The target was the TRAM domain of RimO, the ribosomal protein uS12 methylthiotransferase of Chloroflexus aurantiacus.

Target sequence: QRWVGRTIKVLIEGNGTADDGSALSIGRSFRDAPEIDGQVFVWGNYPAGTMIPVQVTQATAYDLWGEALS

Starting antibody Fv, its heavy and light chains each numbered sequentially: VH: QVQLVQSGAEVKKPGASVKVSCKGSGYTSTVQAIHWVRQAPGQRLEWIGEILMIFGTAKYNQKFKGRVTLTVDISASTAYMELSSLRSEDTAVYYCARRIIHRSGLRFFIWGQGTLVTVSS VL: DVVMTQSPLSLPVTPGEPASISCRSSQSLLDGNGNSNLNWYLQKPGQSPQLLIYGVSNRASGVPDRFSGSGSGTDFTLKISRVEAEDVGVYYCMQLLHAPVTFGQGTKVEIK

Predicted complex (target, then binder):
Amino acid sequence: QRWVGRTIKVLIEGNGTADDGSALSIGRSFRDAPEIDGQVFVWGNYPAGTMIPVQVTQATAYDLWGEALS
Amino acid sequence: QVQLVQSGAEVKKPGASVKVSCKGSGYTSTVQAIHWVRQAPGQRLEWIGEILMIFGTAKYNQKFKGRVTLTVDISASTAYMELSSLRSEDTAVYYCARRIIHRSGLRFFIWGQGTLVTVSS
Amino acid sequence: DVVMTQSPLSLPVTPGEPASISCRSSQSLLDGNGNSNLNWYLQKPGQSPQLLIYGVSNRASGVPDRFSGSGSGTDFTLKISRVEAEDVGVYYCMQLLHAPVTFGQGTKVEIK
């Protein structure tokens, strides 16, 4: 919850689709959230290996979710 | 549409291990998490942990850490839960559940049919 | 851990009458988007849990409109406007906002 609204850098590691057909990418935080030991999900389709800024829009039990800022 | 099919019932002796499988069908997303939950007779539903299929990374309820191992076979769309050092209080129905992901931000489970594990002498 | 407390735990009903189930959480279930992350499941006899309501008030596909949910923050209610024989089973509230995922004790609805 404390992460919602913050911008973090995310290294994209893969992508796919959510259950409603929306494009969804998954990655890990890069130095901005070291205490988060889980995945960061980013709406949209971004290439693996890309480092992007992500605004966090939701935190769930073990994951952060957000939108890319570019 | 989304279906999770679990392996059949098991009868085990104390001290043994059990491995329950959970095969997904009706979906193709690589960003899936499979959760595991158990229900002992007369008890609350109890979350065991989750595993992210694409990376095989697992997170555990601390209560079970050390006795439970979650794994995946990505090519078979199958998740596994192995519980070791079984005790009689581990007798329960074990469920796998898939977390449904919508852009709205809402999250919920779709459940497998359950696997009864009975631990008795 | 977030404690989910349901009331009542046993609810005998006459078909055609309304039923109401309360769920309280020990911590707020509001996320950063203002959504309350509270779900309701029905476990019919001999079956796995099936989703009824997600995000407090949204009915899952195929769930009749006699089921409704309400609430926010820490206090939530599931209502059945007219109970039918097929509605028997154990109803659970569930949260997956806070680690670990936790469930209410269950409310057993049965025909009296």

Nothing here was measured at the bench; the structures and outcomes were all computed predictions.

The first step was heavy R99K, at a CDR-H3 arginine that formed a salt bridge with target Asp63. The variant was inferior by the score, so the starting design remained the incumbent. Lysine kept the bridge, but heavy Lys59 lost its own to the same aspartate, which may have contributed.

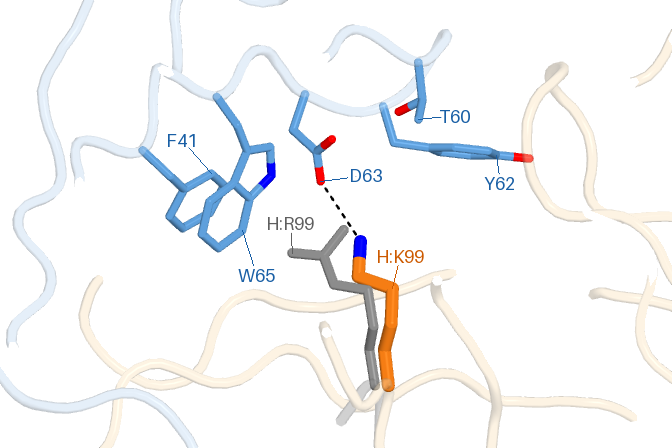
Heavy R99K near target Asp63, with the old side chain gray, the new one orange and target residues blue. Here and below, any dashes link polar atoms that lie close in one sampled model; the description keeps to bonds found in a majority of the models.

Heavy R107N replaced another CDR-H3 arginine, which hydrogen-bonded to target Gln58 and lay against Trp65. It scored about level with the incumbent and was not kept. Asparagine made no lasting contact, suggesting that the arginine's interactions brought little net benefit.

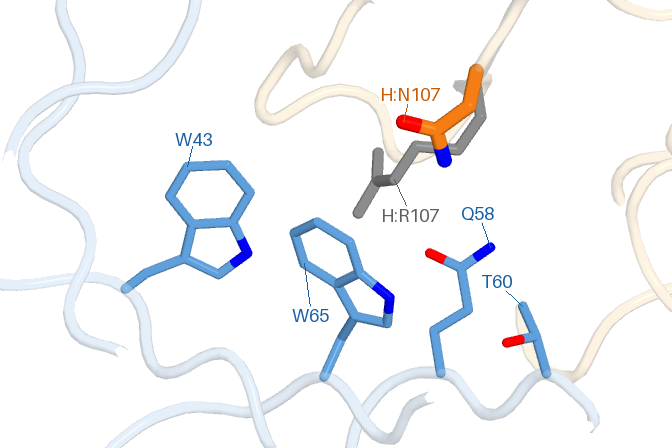
Heavy R107N beside target Gln58 and Trp65.

Heavy R99S/R103K changed both the arginine paired with target Asp63 and one farther along CDR-H3. Heavy Arg103 rested on target Ser22 and Trp43, bridged to Glu67 and bonded through its backbone to Asp20. By the score, the pair was inferior. The antibody could no longer be placed reliably on the target, and neither mutation could be blamed alone.

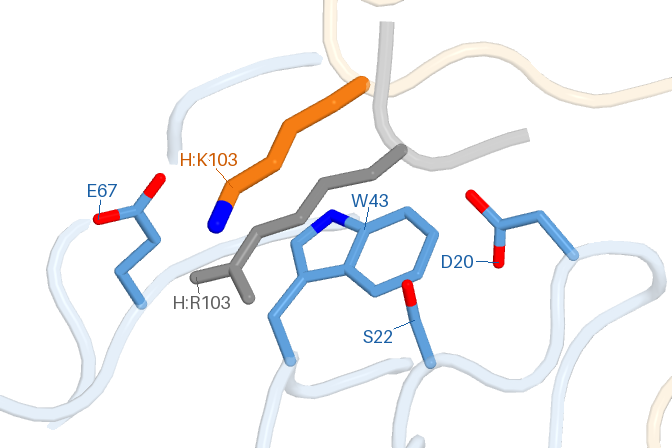
Heavy R103K among target Asp20, Ser22, Trp43 and Glu67.

Heavy R103F altered only the arginine spanning target Ser22, Trp43 and Glu67. This proved far inferior to the incumbent, again with no trustworthy binding geometry. Arginine can lie along an indole ring while pairing with a carboxylate, and this site probably needed both abilities.

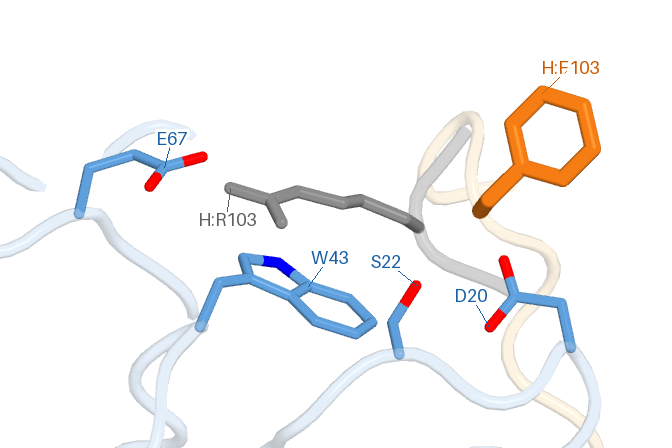
Heavy R103F overlaid on the earlier design's pose, near target Trp43 and Glu67.

Next came heavy A33I/H102R. The CDR-H1 alanine had no persistent contact, while the CDR-H3 histidine touched target Asp19 and Asp20. The result was far superior by the score and became the incumbent. Heavy Ile33 reached target Phe41, heavy Arg102 lay against target Asp20, and heavy Ser29 traded its bond to the target's Thr17 backbone for contact with Ala18 and a hydrogen bond to Asp19. Filling space beside an aromatic ring and bringing positive charge toward an acidic loop were both plausible benefits, but the step did not separate them.

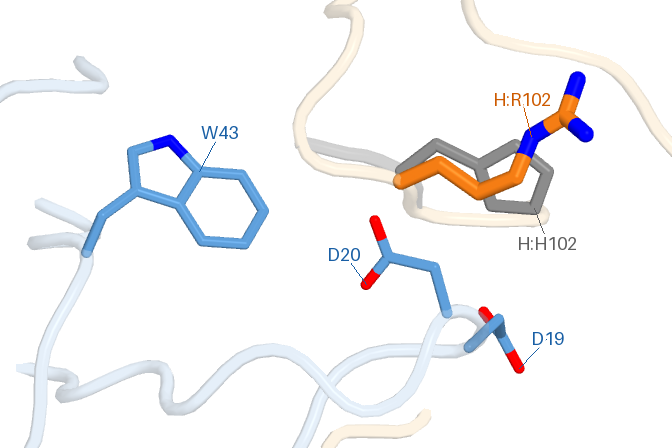
Heavy H102R beside target Asp19 and Asp20.

Heavy R102N then exchanged the arginine next to target Asp20. The score hardly moved, and arginine stayed. Asparagine touched the same aspartate, so a positive charge seemed unnecessary there.

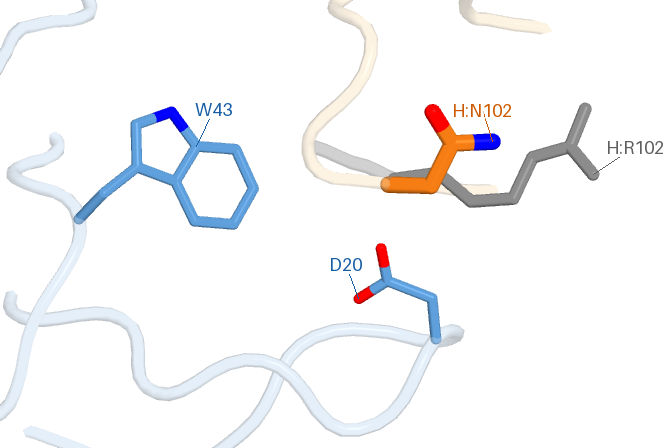
Heavy R102N near target Asp20 and Trp43.

Heavy F55M/light G32M involved a CDR-H2 phenylalanine lying on target Glu13 and Ile26, and a CDR-L1 glycine that grazed target Val4. Neither superior nor inferior, the variant was set aside. Heavy Met55 preserved the ring's contacts and light Met32 settled against target Val4, with no evident net gain from the added packing.

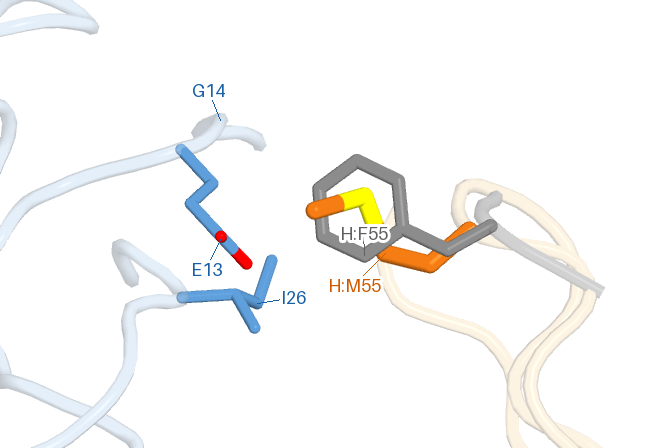
Heavy F55M beside target Glu13 and Ile26.

Heavy E50Q neutralized a CDR-H2 glutamate close to the similarly charged target Asp63. The score was essentially unchanged, and glutamate was retained. Glutamine only brushed the aspartate; any repulsion it relieved was presumably small or offset elsewhere.

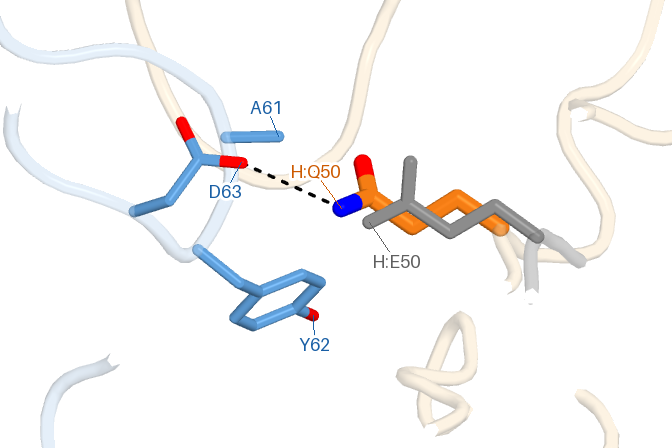
Heavy E50Q near target Tyr62 and Asp63.

Heavy V31L/I101H changed two branched residues. The CDR-H1 valine nestled among target Gly16, Thr17, Leu24, Ile26 and Phe41, pairing backbones with Thr17. The CDR-H3 isoleucine met target Ala18, Trp43 and Trp65, while its backbone bonded to Asp19. This combination was inferior by the score. Leucine shifted toward target Asn15 and Ser25, losing Thr17, Ile26 and Phe41, and histidine kept only Trp65. Heavy Ser29 also let go of target Asp19, though heavy Arg107 gained bonds to target Thr60 and Asp63. One or both replacements probably fitted too poorly to preserve the backbone pairing.

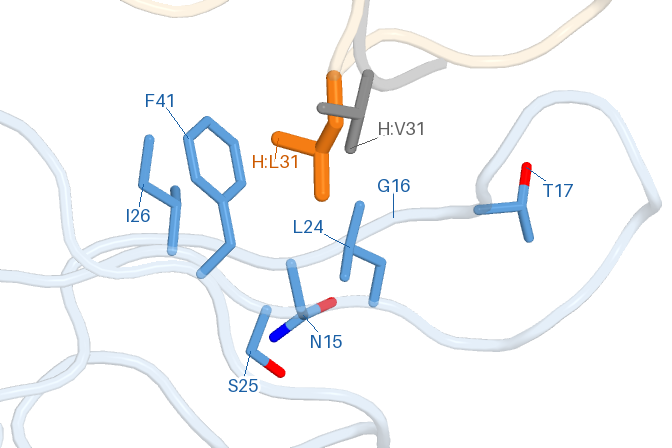
Heavy V31L among target Thr17, Leu24, Ile26 and Phe41.

Heavy R107F returned to the arginine contacting target Gln58 and Trp65. Superior by the score, it took over as the incumbent. The ring lay against target Gln58, Thr60 and Trp65, and heavy Arg99 gained a hydrogen bond to target Thr60. Since asparagine had merely matched arginine, the likely advantage was nonpolar packing beside the tryptophan.

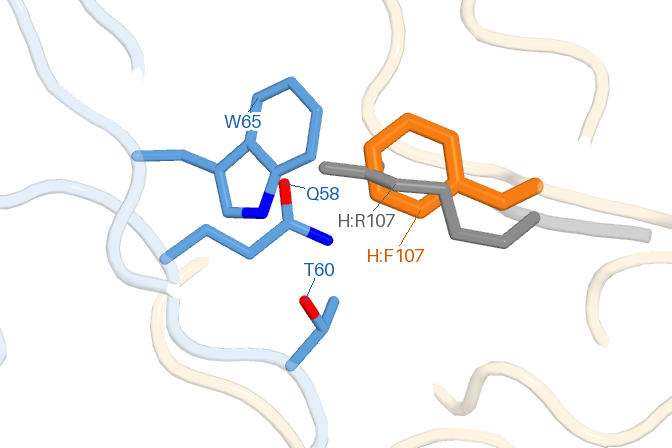
Heavy R107F with target Gln58, Thr60 and Trp65.

Heavy F107E put a carboxylate where that ring met target Gln58, Thr60 and Trp65. It came out inferior. Glutamate scarcely reached the tryptophan, as might be expected of a charged group that prefers water. Heavy Gly105 also lost its backbone bond to target Gln58, and heavy Leu52 its contact with target Phe41.

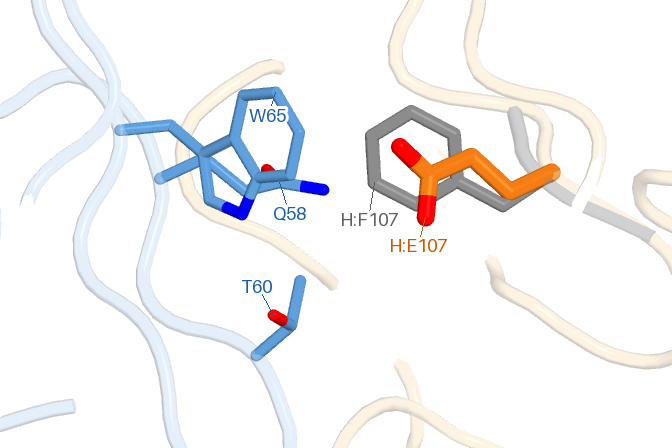
Heavy F107E near target Gln58, Thr60 and Trp65.

With heavy R102W, the arginine against target Asp20 became a bulky aromatic. The two designs scored about alike, leaving the incumbent in place. Tryptophan covered both target Asp19 and Asp20, and the position appeared tolerant of very different side chains.

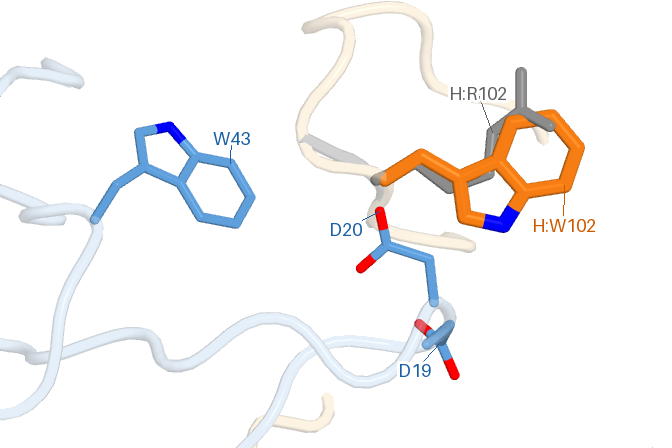
Heavy R102W beside target Asp19 and Asp20.

The next step joined heavy G105S to light D31P/L97F. The CDR-H3 glycine's backbone and the CDR-L1 aspartate both hydrogen-bonded to target Gln58; the CDR-L3 leucine touched target Gln1 and paired backbones with Ala61. The score was comparable, and none was adopted. Serine and phenylalanine kept the backbone bonds, with serine also leaning on target Gln58. Proline made no stable contact, and heavy Arg99 lost its bond to target Thr60. The surviving backbone bonds may have mattered more than these side chains.

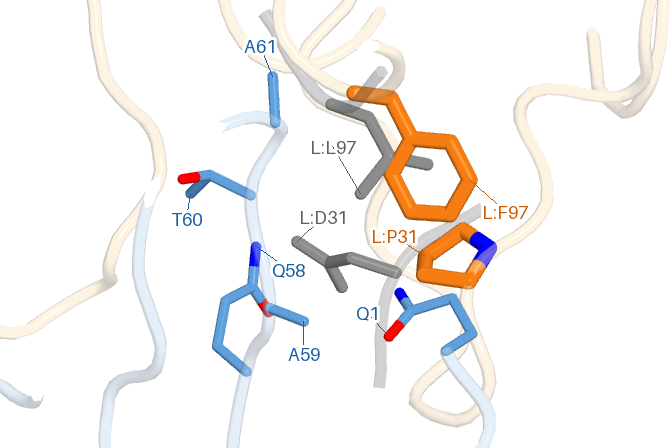
Light L97F and D31P near target Gln1, Gln58 and Ala61.

Heavy R99H/I101L replaced the arginine bonded to target Thr60 and Asp63, and the isoleucine against target Ala18, Trp43 and Trp65. It roughly tied with the incumbent and was dropped. Histidine just skimmed target Asp19, while leucine retained Trp65 and both backbone bonds to Asp19. The arginine's salt bridge thus looked dispensable, unless the mutations offset each other.

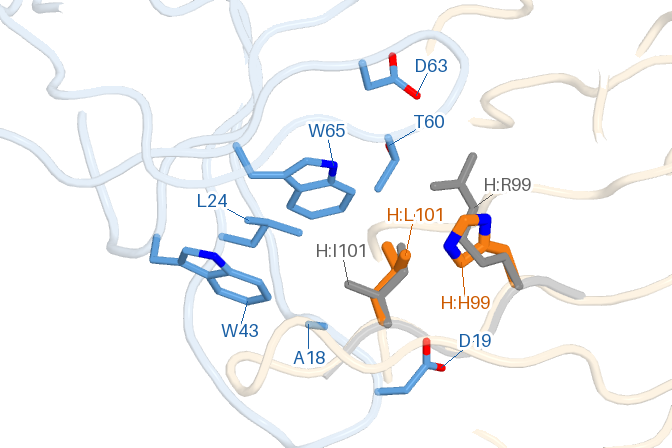
Heavy I101L and R99H with target Asp19, Trp43, Asp63 and Trp65.

Heavy T57Q lengthened a CDR-H2 residue in marginal contact with target Gln39. The score showed no real difference, so threonine remained. Glutamine lay against target Gln39 and hydrogen-bonded to it, perhaps only replacing bonds to water.

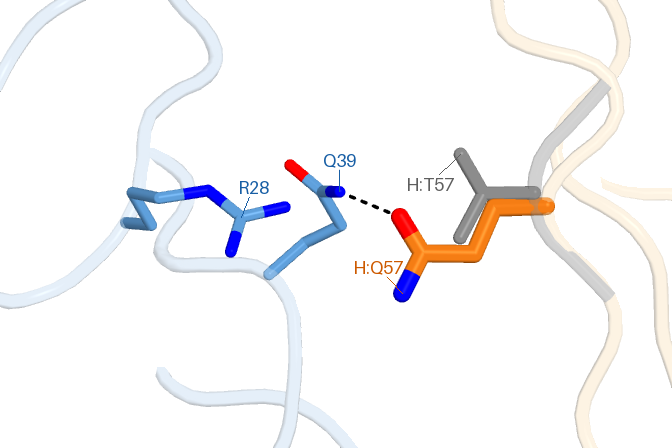
Heavy T57Q near target Arg28 and Gln39.

Heavy T57A/R99L was combined with light D31T, changing the threonine near target Gln39, the arginine bonded to target Thr60 and Asp63, and the aspartate bonded to target Gln58. Together they were superior by the score and were carried forward. The new residues only grazed target Gln39, Asp19 and Gln1, respectively. Elsewhere, heavy Lys59 bonded to the target's Asp37 backbone, light Asn33 bonded to its Thr57 backbone, and light Leu97 met its Ala59. The benefit may have come from neighbors settling differently, and no single mutation could be credited.

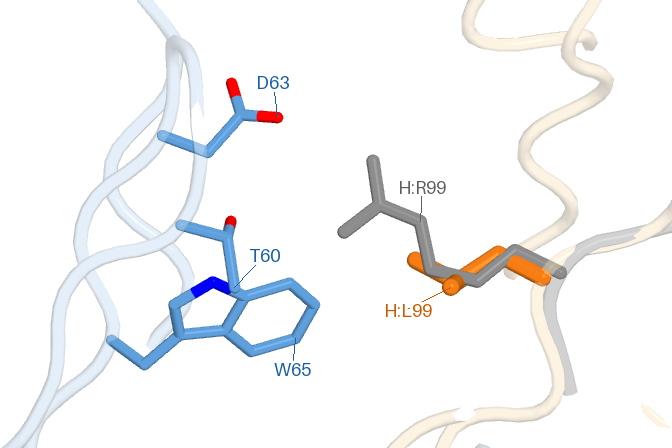
Heavy R99L near target Thr60, Asp63 and Trp65.

Heavy F107E was tried again in this background, where the ring rested on target Thr60 and Trp65. By the score it was once more inferior. Glutamate found no stable partner, and the backbone bonds from heavy Gly105 to target Gln58 and light Leu97 to target Ala61 disappeared. Heavy Leu99 and Leu106 moved against target Trp65 but apparently could not stand in for the ring.

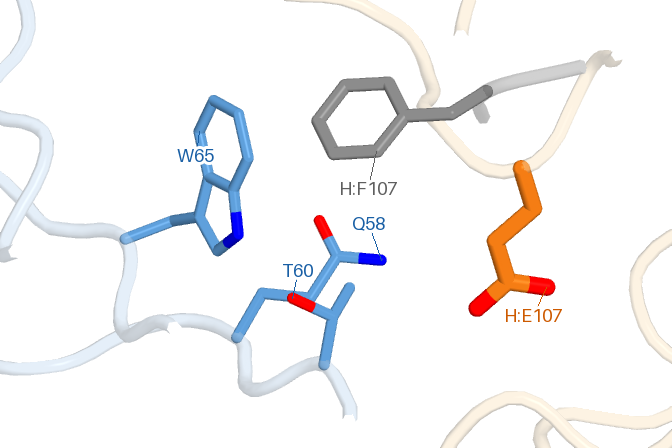
Heavy F107E beside target Gln58, Thr60 and Trp65.

The best design, far superior to the start by the score, carried heavy A33I/T57A/R99L/H102R/R107F and light D31T: VH: QVQLVQSGAEVKKPGASVKVSCKGSGYTSTVQIIHWVRQAPGQRLEWIGEILMIFGAAKYNQKFKGRVTLTVDISASTAYMELSSLRSEDTAVYYCARLIIRRSGLFFFIWGQGTLVTVSS VL: DVVMTQSPLSLPVTPGEPASISCRSSQSLLTGNGNSNLNWYLQKPGQSPQLLIYGVSNRASGVPDRFSGSGSGTDFTLKISRVEAEDVGVYYCMQLLHAPVTFGQGTKVEIK

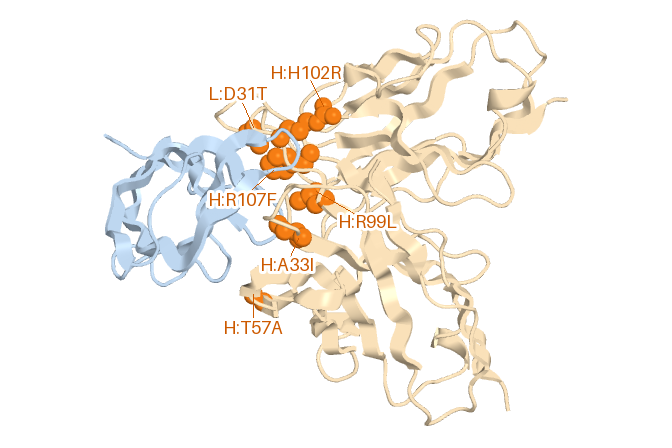
The final complex, with the target pale blue, the antibody pale orange and side chains differing from the start as orange spheres.

The predictions favored nonpolar side chains on the target's strands: heavy Val31, Ile33 and Leu52 around target Phe41, an aliphatic residue at heavy 101 against target Trp65, and phenylalanine at heavy 107 over target Thr60 and Trp65. They also favored arginine at heavy 103, spanning target Trp43 and Glu67. In the confidently modelled final interface, heavy Arg98 paired with target Asp19 and heavy Trp47 met target Tyr62. Backbone bonds tied heavy Thr30 and Val31 to target Thr17, heavy Ile101 to target Asp19, and light Leu96 and Leu97 to target Ala61.

Heavy 57 and 102 accepted varied side chains, and heavy 99 needed no charge in the final setting. For predicted binding, the choices to avoid were phenylalanine at heavy 103, glutamate at heavy 107, lysine at heavy 99, and the heavy pairs R99S/R103K and V31L/I101H.